The target is the CRISPR-associated endonuclease Cas2 from Burkholderiales.

Target sequence: MALYFLSYDVRKANNYEELYSELEKFKAVNVLESVWSFERNHTTAAELREHFKRFVKPNDGMLVIKATEWASQSLDGKPPTPASWA

Starting antibody Fv, numbered sequentially along each chain: VH: QVQLQESGPGLVKPSETLSLTCTVSGGSLRSAYLSWIRQPPGKGLEWIGYIFLRGNTNYNPSLKSRVTISVDTAKNQFSLNLNSVTAADTAVYYCARDSNSYDDSGSRYVREVVWGQGTPVTVSS VL: DIVMTQSPLSLPVTPGEPASMSCRSSQSDDDPDLSDLLDWYLQKPGQSPQLLIYLVSDRASGVSDRFSGSGSGTNFTLKISRVEAEDVGVYYCMQQYKGTYTFGPGTKVDIK

Computed backbone of the complex, before any changes:
């Protein structure tokens, strides 16, 4: 399991219900307003970005990060901690 | 622990606007789906819609033309307005908060859905 | 628009015995956007609904392992391995599809 963060940047008024539904299937947590986190095996940040781009507008910004470390203040929800990080 | 409480008038005249408020205690409005659901007497549940903080709304297509859901972050409340009501809008109205997080260890996914107790609304002359 | 159906609408049960109910979506089996965002709720008499199962088969926190969900596509099943008196109430499935939520009509579970 690897830890990923997905961030998107709204550039026009939009409707993100399909993005949120897809993230729920990943058991993703909305850690900050436009930042989500989840665990996934056997993939890459590039593959995940390619998967999720279908659920946003072409002009929206999107960034997917594979994390090795993180720190926070005042999250809205707690991200997963991969078992391999023990 | 998160608790939700609906408030508003129990009786509304036909053609008027039904306005309800849900007060959330013990939890944030941030990063949670804030929903309204109704149940006509003796019938099943009907989803009305949700708001996700930042004004992202989605409504039941059959009600969409009459529904507005909004938030008041200062009061930790969200609200339902249903316009042009008829007797068919008589129901118990529920608010709900749907959130997710991992636990402190980061190993267990927790989906938490909390409902208010429901508030009966009658549409009658 | 999705229509959900549930069967049976009324399910008399005997404590100690297994019980099973089904939920079916009108969504096409071959829809590439079909999702497994299928939840089960229980509304006990005089109470608000409570989440039992989400993502077809995942139990909500505090829900007995006597409850199990299964299914895929348009057909879903909720099973109770051994019915208890506290299981009485109406069981609703709910499917999310493209951001809209649709409840089934409910299966009313009563003791015989």
């Amino acid at each position: 399991m690897a830890l990923y963060f997905l961030s998107y940047d709204v550039r026009k008024a939009n409707n993100y219900e399909e993005l949120y539904s897809e993230l729920e299937k990943f058991k993703a947590v909305n850690v900050l307003e436009s930042v989500w986190s989840f665990e996934r095996n056997h993939t890459t940040a590039a593959e995940l970005r390619e998967h999720f781009k279908r659920f946003v507008k072409p002009n929206d910004g999107m960034l997917v990060i594979k994390a090795t470390e993180w720190a926070s203040q005042s999250l809205d929800g707690k991200p997963p901690t991969p078992a391999s990080w023990a | 622990q998160v608790q939700l409480q609906e408030s508003g008038p129990g009786l509304v005249k036909p053609s008027e606007t039904l306005s309800l408020t849900c007060t959330v205690s013990g939890g944030s409005l941030r990063s949670a789906y804030l929903s309204w659901i109704r149940q006509p007497p003796g019938k099943g549940l009907e989803w009305i819609g949700y708001i996700f903080l930042r004004g992202n709304t989605n409504y039941n297509p059959s009600l969409k033309s009459r529904v507005t859901i909004s938030v008041d972050t200062a009061k930790n409340q969200f609200s339902l307005n249903l316009n042009s009501v008829t007797a068919a809008d008589t129901a118990v109205y529920y608010c709900a908060r749907d959130s997710n997080s991992y636990d402190d260890s980061g190993s267990r996914y927790v989906r938490e859905v909390v409902w208010g107790q429901g508030t009966p609304v009658t549409v009658s002359s | 628009d999705i229509v959900m159906t549930q069967s049976p609408l009324s399910l008399p049960v005997t404590p100690g015995e297994p019980a099973s109910m089904s939920c079916r979506s009108s969504q096409s089996d071959d829809d590439p956007d079909l999702s497994d965002l299928l939840d089960w709720y229980l509304q006990k008499p005089g109470q608000s609904p409570q989440l039992l199962i989400y993502l077809v088969s995942d139990r909500a926190s505090g829900v007995s392992d006597r409850f199990s969900g299964s299914g895929s596509g348009t057909n879903f099943t909720l099973k109770i391995s051994r019915v208890e008196a506290e299981d009485v109430g109406v069981y609703y499935c709910m499917q999310q599809y493209k951001g809209t939520y649709t409840f089934g009509p409910g299966t009313k579970v009563d003791i015989k």

All structures and effects on binding described here are computed, and none has been measured.

## Variant 1: heavy-chain 54 and light-chain 34

Mutating heavy-chain Arg54 to Phe and light-chain Leu34 to Pro is predicted to be harmless, with no clear gain. Arg54 forms a salt bridge with target Glu33, which the uncharged Phe only grazes, while Pro34, like Leu, just brushes target Lys25. Heavy-chain Tyr33 replaces heavy-chain Arg111 as the partner of target Glu24. The Glu33 salt bridge appears dispensable here, and the starting design remains the running best.

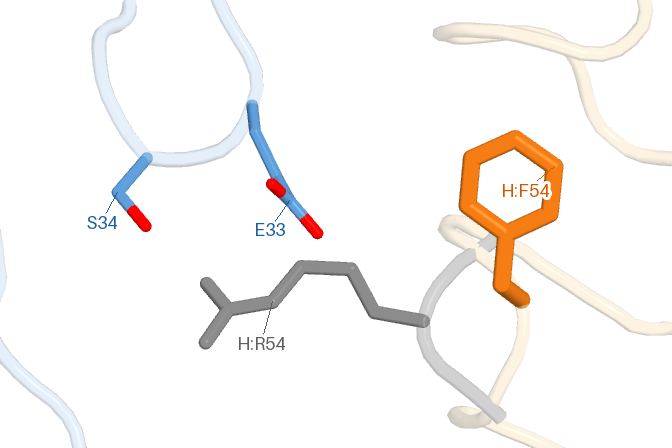
Heavy-chain Arg54 to Phe near target Glu33 and Ser34, with the old side chain gray, the new one orange and target residues blue. These views use one predicted model apiece and draw its polar contacts as dashes; a bond that most other predictions lack is treated as absent in the text.

## Variant 2: heavy-chain 31 and 102

Heavy-chain Ser31 to Ala with heavy-chain Tyr102 to Leu is predicted to diminish binding sharply. Ser31 hydrogen-bonds to target Asn30 and Asp76. Tyr102 lies against target Val29, Pro79 and Pro80 and hydrogen-bonds to the backbone of Lys27 and Lys78. The variant cannot be placed reliably on the target, and the loss of either the serine hydroxyl or the aromatic ring could be responsible.

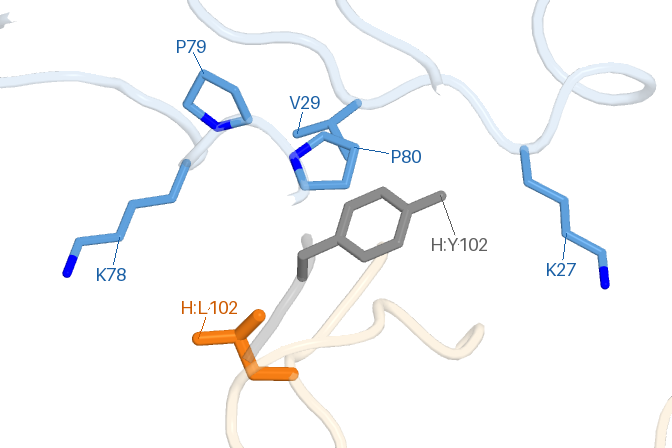
Heavy-chain Tyr102 to Leu among target Lys27, Val29, Lys78, Pro79 and Pro80.

## Variant 3: heavy-chain 100 and 106

Heavy-chain Asn100 to Ser and Gly106 to Glu are together predicted to be very harmful. Position 100 makes only glancing contact near target Ala28 and Val29 in either form, but Glu106 loses the backbone hydrogen bond between Gly106 and target Thr81. The binder shifts, and heavy-chain Ser101 and Tyr102 lose contacts too, suggesting a wider disturbance of CDR-H3.

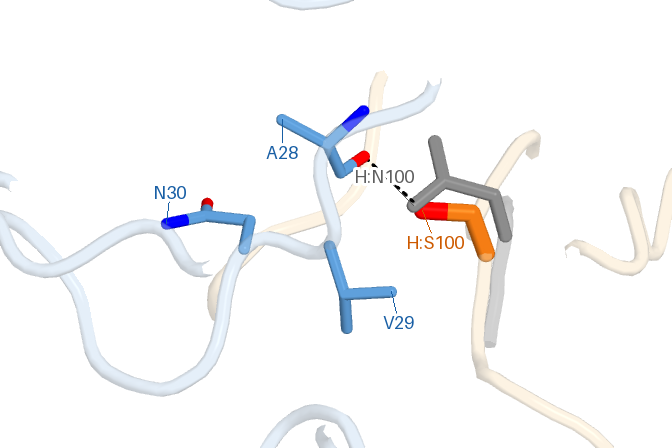
Heavy-chain Asn100 to Ser beside target Ala28, Val29 and Asn30.

## Variant 4: heavy-chain 102

On its own, heavy-chain Tyr102 to Phe is predicted to leave binding essentially unchanged. Phe gives up the hydrogen bond to the target Lys27 backbone but keeps the packing against Val29, Pro79 and Pro80 and the backbone bond to Lys78. The ring, well suited to this nonpolar patch, seems to matter more than the hydroxyl. Tyr102 stays in the running best.

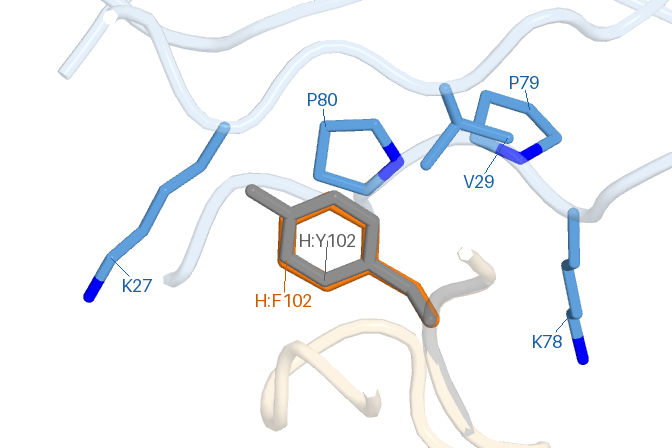
Heavy-chain Tyr102 to Phe among target Lys27, Val29, Lys78, Pro79 and Pro80.

## Variant 5: heavy-chain 101 and 102

Combining heavy-chain Ser101 to Thr with Tyr102 to Asp is predicted to diminish binding greatly. Both original residues hydrogen-bond to the backbone of target Lys78, and without them no dependable binding arrangement emerges. A short, charged Asp is probably a poor match for the valine and prolines that the ring covers, although Thr101 may contribute.

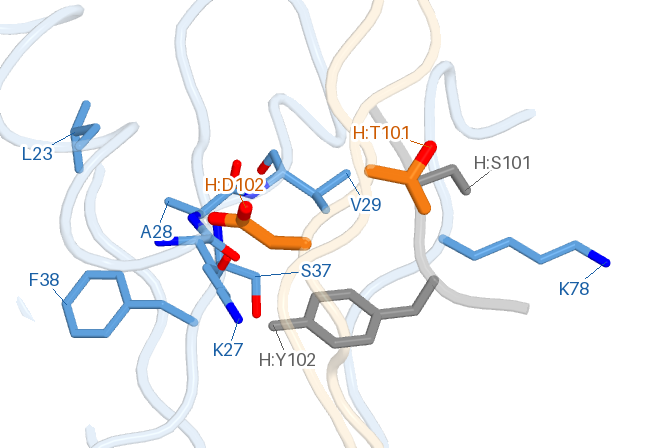
Heavy-chain Ser101 to Thr and Tyr102 to Asp, laid onto the earlier pose, near target Lys27, Val29 and Lys78.

## Variant 6: heavy-chain 31 and light-chain 37

Heavy-chain Ser31 to Asp, paired with light-chain Leu37 to Phe, is predicted to be severely harmful. The variant's position on the target is uncertain, so any explanation rests on the old contacts. Asp31 would bring a negative charge beside target Asp76, and Phe37 might crowd the helix where Leu37 meets target Ser21, Glu24 and Lys25.

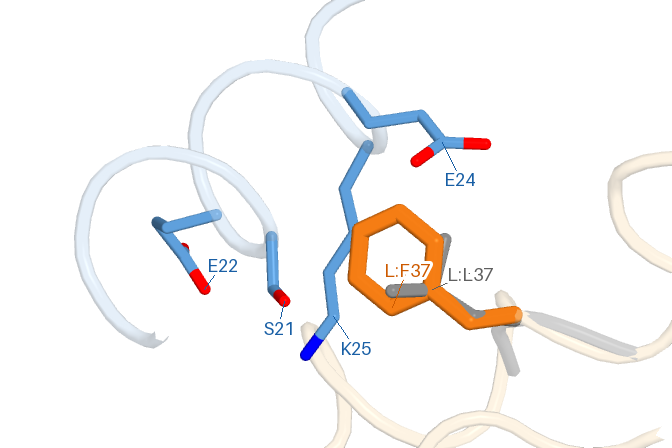
Light-chain Leu37 to Phe, laid onto the earlier pose, beside target Ser21, Glu22, Glu24 and Lys25.

## Variant 7: heavy-chain 106

The single mutation of heavy-chain Gly106 to Ser is predicted to diminish binding substantially. The backbone bond to target Thr81 disappears, as do the hydrogen bonds from heavy-chain Ser101 and Tyr102 to the target Lys78 and Lys27 backbones. New bonds elsewhere do not compensate. Glycine can adopt backbone angles that other residues disfavor, and CDR-H3 may need that freedom here.

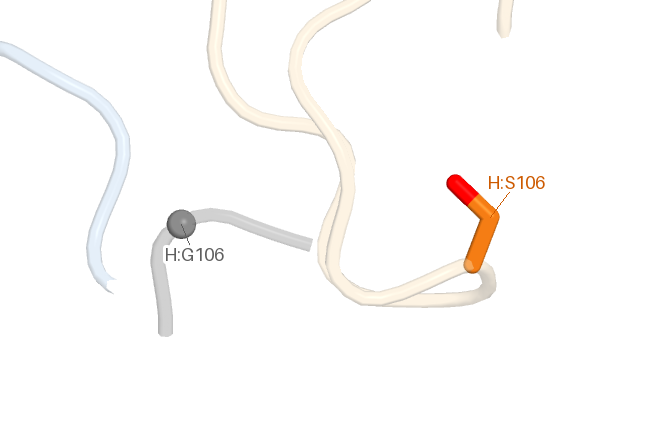
Heavy-chain Gly106 to Ser, with the old binder laid onto the new pose and no target residue close enough to draw.

## Variant 8: heavy-chain 53 and 55

Heavy-chain Leu53 to Asn with Gly55 to Arg is predicted to boost binding, and both mutations enter the running best. Leu53 only skims target Glu33, whereas Asn53 rests against it and hydrogen-bonds to its backbone and to target Asn30. Position 55 makes no lasting contact in either form. Heavy-chain Tyr33 also takes over target Glu24 from heavy-chain Arg111. An amide suits this polar surface and plausibly explains the gain, but it is not tested apart from Arg55.

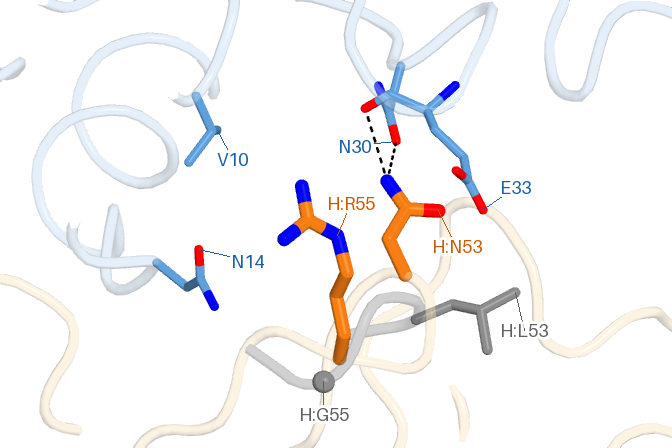
Heavy-chain Leu53 to Asn and Gly55 to Arg near target Val10, Asn14, Asn30 and Glu33.

## Variant 9: heavy-chain 52 and light-chain 99

Mutating heavy-chain Phe52 to Ser and light-chain Gly99 to Leu is predicted to be highly harmful. Phe52 nestles against target Tyr20, Asn30 and Trp36, while Ser52 offers only a hydrogen bond to Glu17. Leu99 contacts target Glu17 and Glu18 but loses the glycine's backbone bond to Ser21. Either the vacated aromatic patch or the added bulk beside the helix could account for the decline.

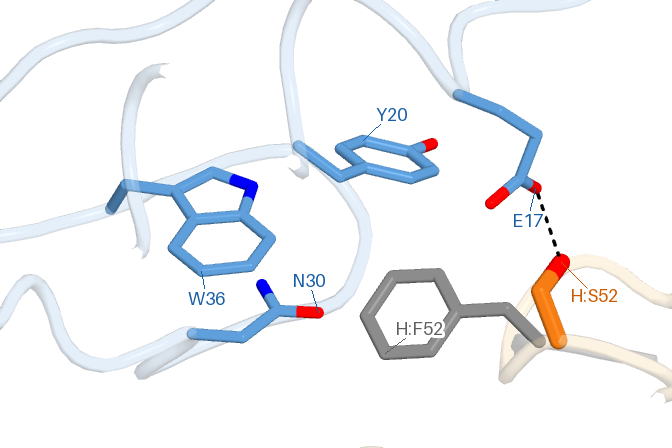
Heavy-chain Phe52 to Ser among target Glu17, Tyr20, Asn30 and Trp36.

## Variant 10: heavy-chain 104

Heavy-chain Asp104 to Ser is predicted to be harmless but no improvement, so it is not kept. The salt bridge to target Lys78 dwindles to a marginal contact, and heavy-chain Tyr33 gains packing against target Tyr20. The charge pair apparently adds little, as is common where water competes for charged groups.

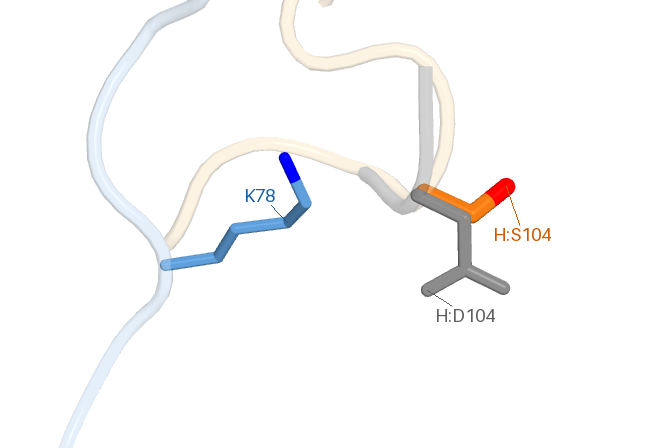
Heavy-chain Asp104 to Ser beside target Lys78.

## Variant 11: light-chain 99

Light-chain Gly99 to Asn is predicted to diminish binding. Asn99 leans on target Glu17 and loses the backbone hydrogen bond to Ser21, while heavy-chain Ser31 and Phe52 each lose a contact with target Asn30. Since Leu99 loses the same Ser21 bond, a side chain here probably keeps CDR-L3 from approaching the helix closely.

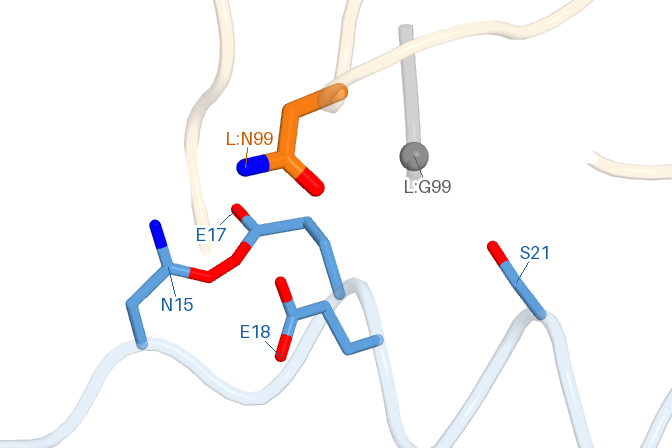
Light-chain Gly99 to Asn near target Asn15, Glu17, Glu18 and Ser21.

## Variant 12: heavy-chain 57 and 106

Heavy-chain Thr57 to His together with Gly106 to Ser is predicted to be strongly harmful. His57 turns a faint contact with target Asn15 into a backbone hydrogen bond. However, Ser106 again loses target Thr81, and heavy-chain Ser101 and Tyr102 lose the same bonds as in variant 7. Ser106 is therefore the likely cause, and the value of His57 remains unknown.

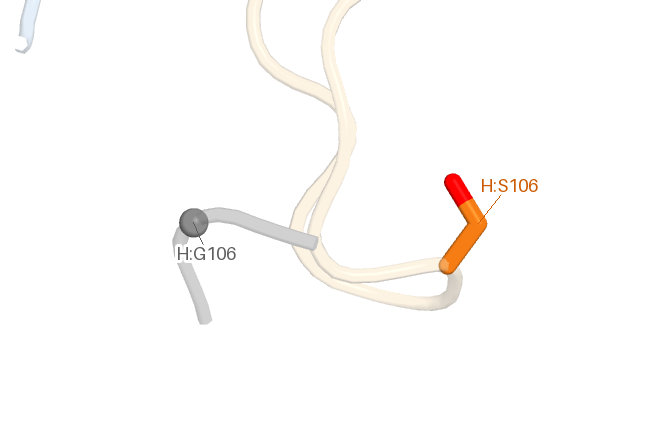
Heavy-chain Gly106 to Ser, with the old binder laid onto the new pose and no target residue within drawing range.

## Variant 13: heavy-chain 31 and light-chain 99

With heavy-chain Ser31 to Tyr and light-chain Gly99 to His, the mutations are predicted to diminish binding markedly. Tyr31 spreads across target Asn30, Leu32, Glu33 and Asp76 and bonds to the Glu33 backbone, but forfeits the serine's hydrogen bonds. His99 meets target Glu17 and Glu18 and loses Ser21. Heavy-chain Asp98 also ends up near the like-charged target Glu24. Broader contact does not seem to repay these costs, though the two mutations cannot be separated.

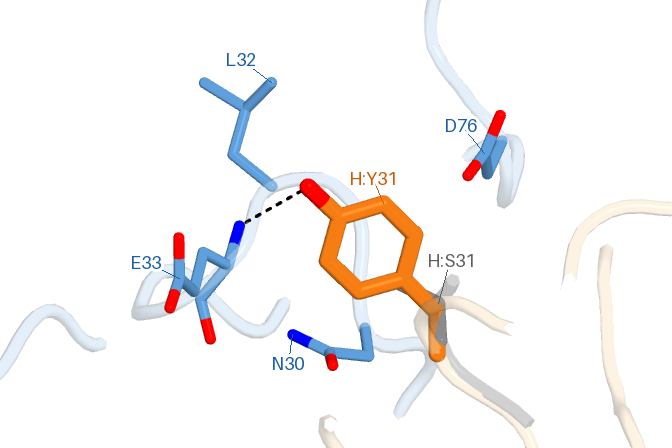
Heavy-chain Ser31 to Tyr among target Asn30, Leu32, Glu33 and Asp76.

## Variant 14: light-chain 31

Light-chain Asp31 to Arg is predicted to be helpful, and this variant becomes the running best. Asp31 has no stable partner, whereas the longer, positive Arg forms a salt bridge with target Glu22. Light-chain Asp29 gains a salt bridge to target Lys25, although light-chain Asp33 loses one to target Arg54. The charge reversal appears to match this acidic loop better to the mixed charges of the helix.

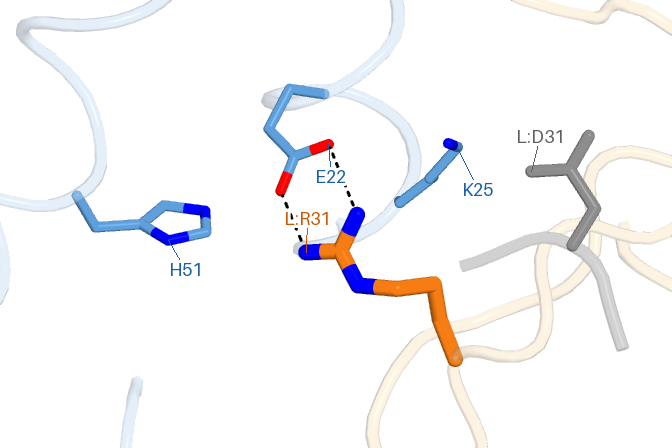
Light-chain Asp31 to Arg, with the old binder laid onto the new pose, near target Glu22, Lys25 and His51.

## Variant 15: heavy-chain 102 and light-chain 29

Heavy-chain Tyr102 to Leu plus light-chain Asp29 to Arg is predicted to diminish binding steeply. Leu102 touches target Lys78 and Pro80 but gives up Val29, Pro79 and the tyrosine's hydrogen bonds. Arg29 loses the salt bridge to target Lys25, whose charge it now shares, and finds no other partner. Both changes plausibly contribute.

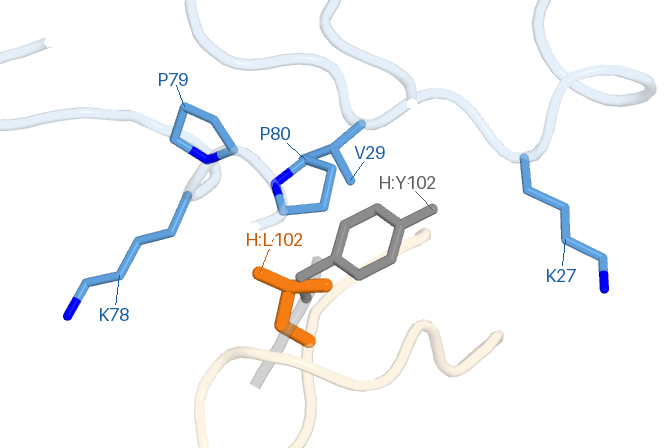
Heavy-chain Tyr102 to Leu beside target Lys27, Val29, Lys78, Pro79 and Pro80.

## Variant 16: heavy-chain 33 and light-chain 55

Heavy-chain Tyr33 to Trp with light-chain Leu55 to Val is predicted to boost binding, and both are carried forward. Tyr33 contacts target Tyr20 and hydrogen-bonds to Glu24, whereas Trp33 lies against Glu24 and Trp36. Val55 keeps the leucine's contact with target Lys27. Heavy-chain Asn56 gains contacts with target Asn14 and Asn15, while heavy-chain Asn53 loses its bond to target Asn30. The larger ring may fill the aromatic patch better, but its effect is not isolated.

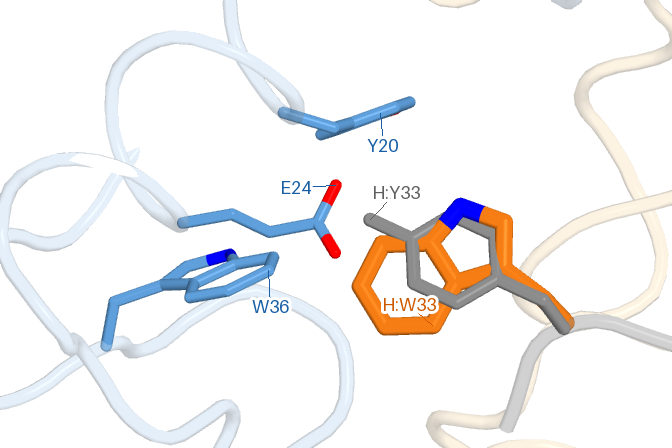
Heavy-chain Tyr33 to Trp among target Tyr20, Glu24 and Trp36.

## Variant 17: light-chain 34 and 55

Mutating light-chain Leu34 to Phe and Val55 back to Leu is predicted to be harmful, so neither is kept. Phe34 retains contact with target Lys25 and Phe26 and adds Arg40, while position 55 still meets Lys27. These local contacts do not explain the decline. It may instead reflect heavy-chain Asn56 losing its hold on target Asn14, Asn15 and Tyr16.

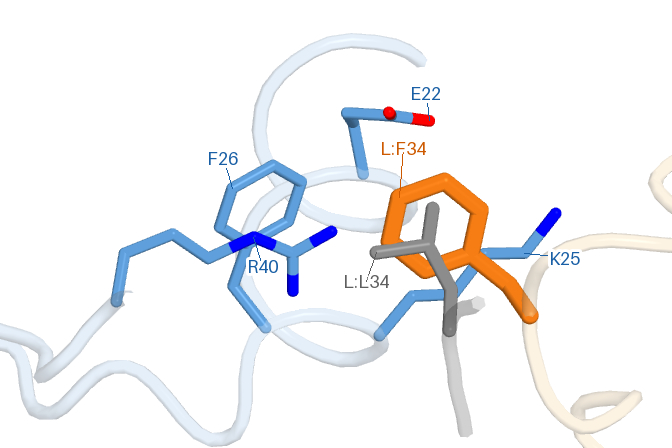
Light-chain Leu34 to Phe near target Glu22, Lys25, Phe26 and Arg40.

## The final design and the target's preferences

The best design overall is variant 16, which has a confidently modelled interface and is predicted to bind far better than the start. It carries heavy-chain Tyr33 to Trp, Leu53 to Asn and Gly55 to Arg, with light-chain Asp31 to Arg and Leu55 to Val.

Final sequence: VH: QVQLQESGPGLVKPSETLSLTCTVSGGSLRSAWLSWIRQPPGKGLEWIGYIFNRRNTNYNPSLKSRVTISVDTAKNQFSLNLNSVTAADTAVYYCARDSNSYDDSGSRYVREVVWGQGTPVTVSS VL: DIVMTQSPLSLPVTPGEPASMSCRSSQSDDRPDLSDLLDWYLQKPGQSPQLLIYVVSDRASGVSDRFSGSGSGTNFTLKISRVEAEDVGVYYCMQQYKGTYTFGPGTKVDIK

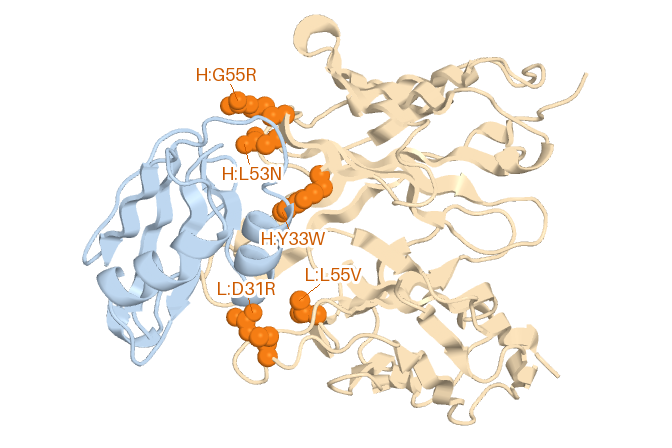
The final complex, with the target pale blue, the binder pale orange and side chains that differ from the start as orange spheres.

The predictions favor aromatic rings on two patches: Tyr or Phe at heavy-chain 102 against target Val29, Pro79 and Pro80, and heavy-chain Trp33 and Phe52 around target Tyr20 and Trp36. Compact polar residues suit the surface at target Asn30, Glu33 and Asp76, served by heavy-chain Ser31 and Asn53. Along the helix, the favored arrangement pairs light-chain Arg31 with target Glu22 and light-chain Asp29 with target Lys25, with light-chain Leu37 resting nearby. Apart from Arg31 and the ring at 102, these preferences are inferred from paired mutations. The salt bridges from heavy-chain Arg54 and Asp104 appear optional.

The clearest change to avoid is replacing glycine at heavy-chain 106 or light-chain 99, where even a single mutation is predicted to diminish binding. More tentatively, the predictions disfavor removing the aromatic rings, replacing heavy-chain Ser31, or placing like charges beside target Asp76 and Lys25.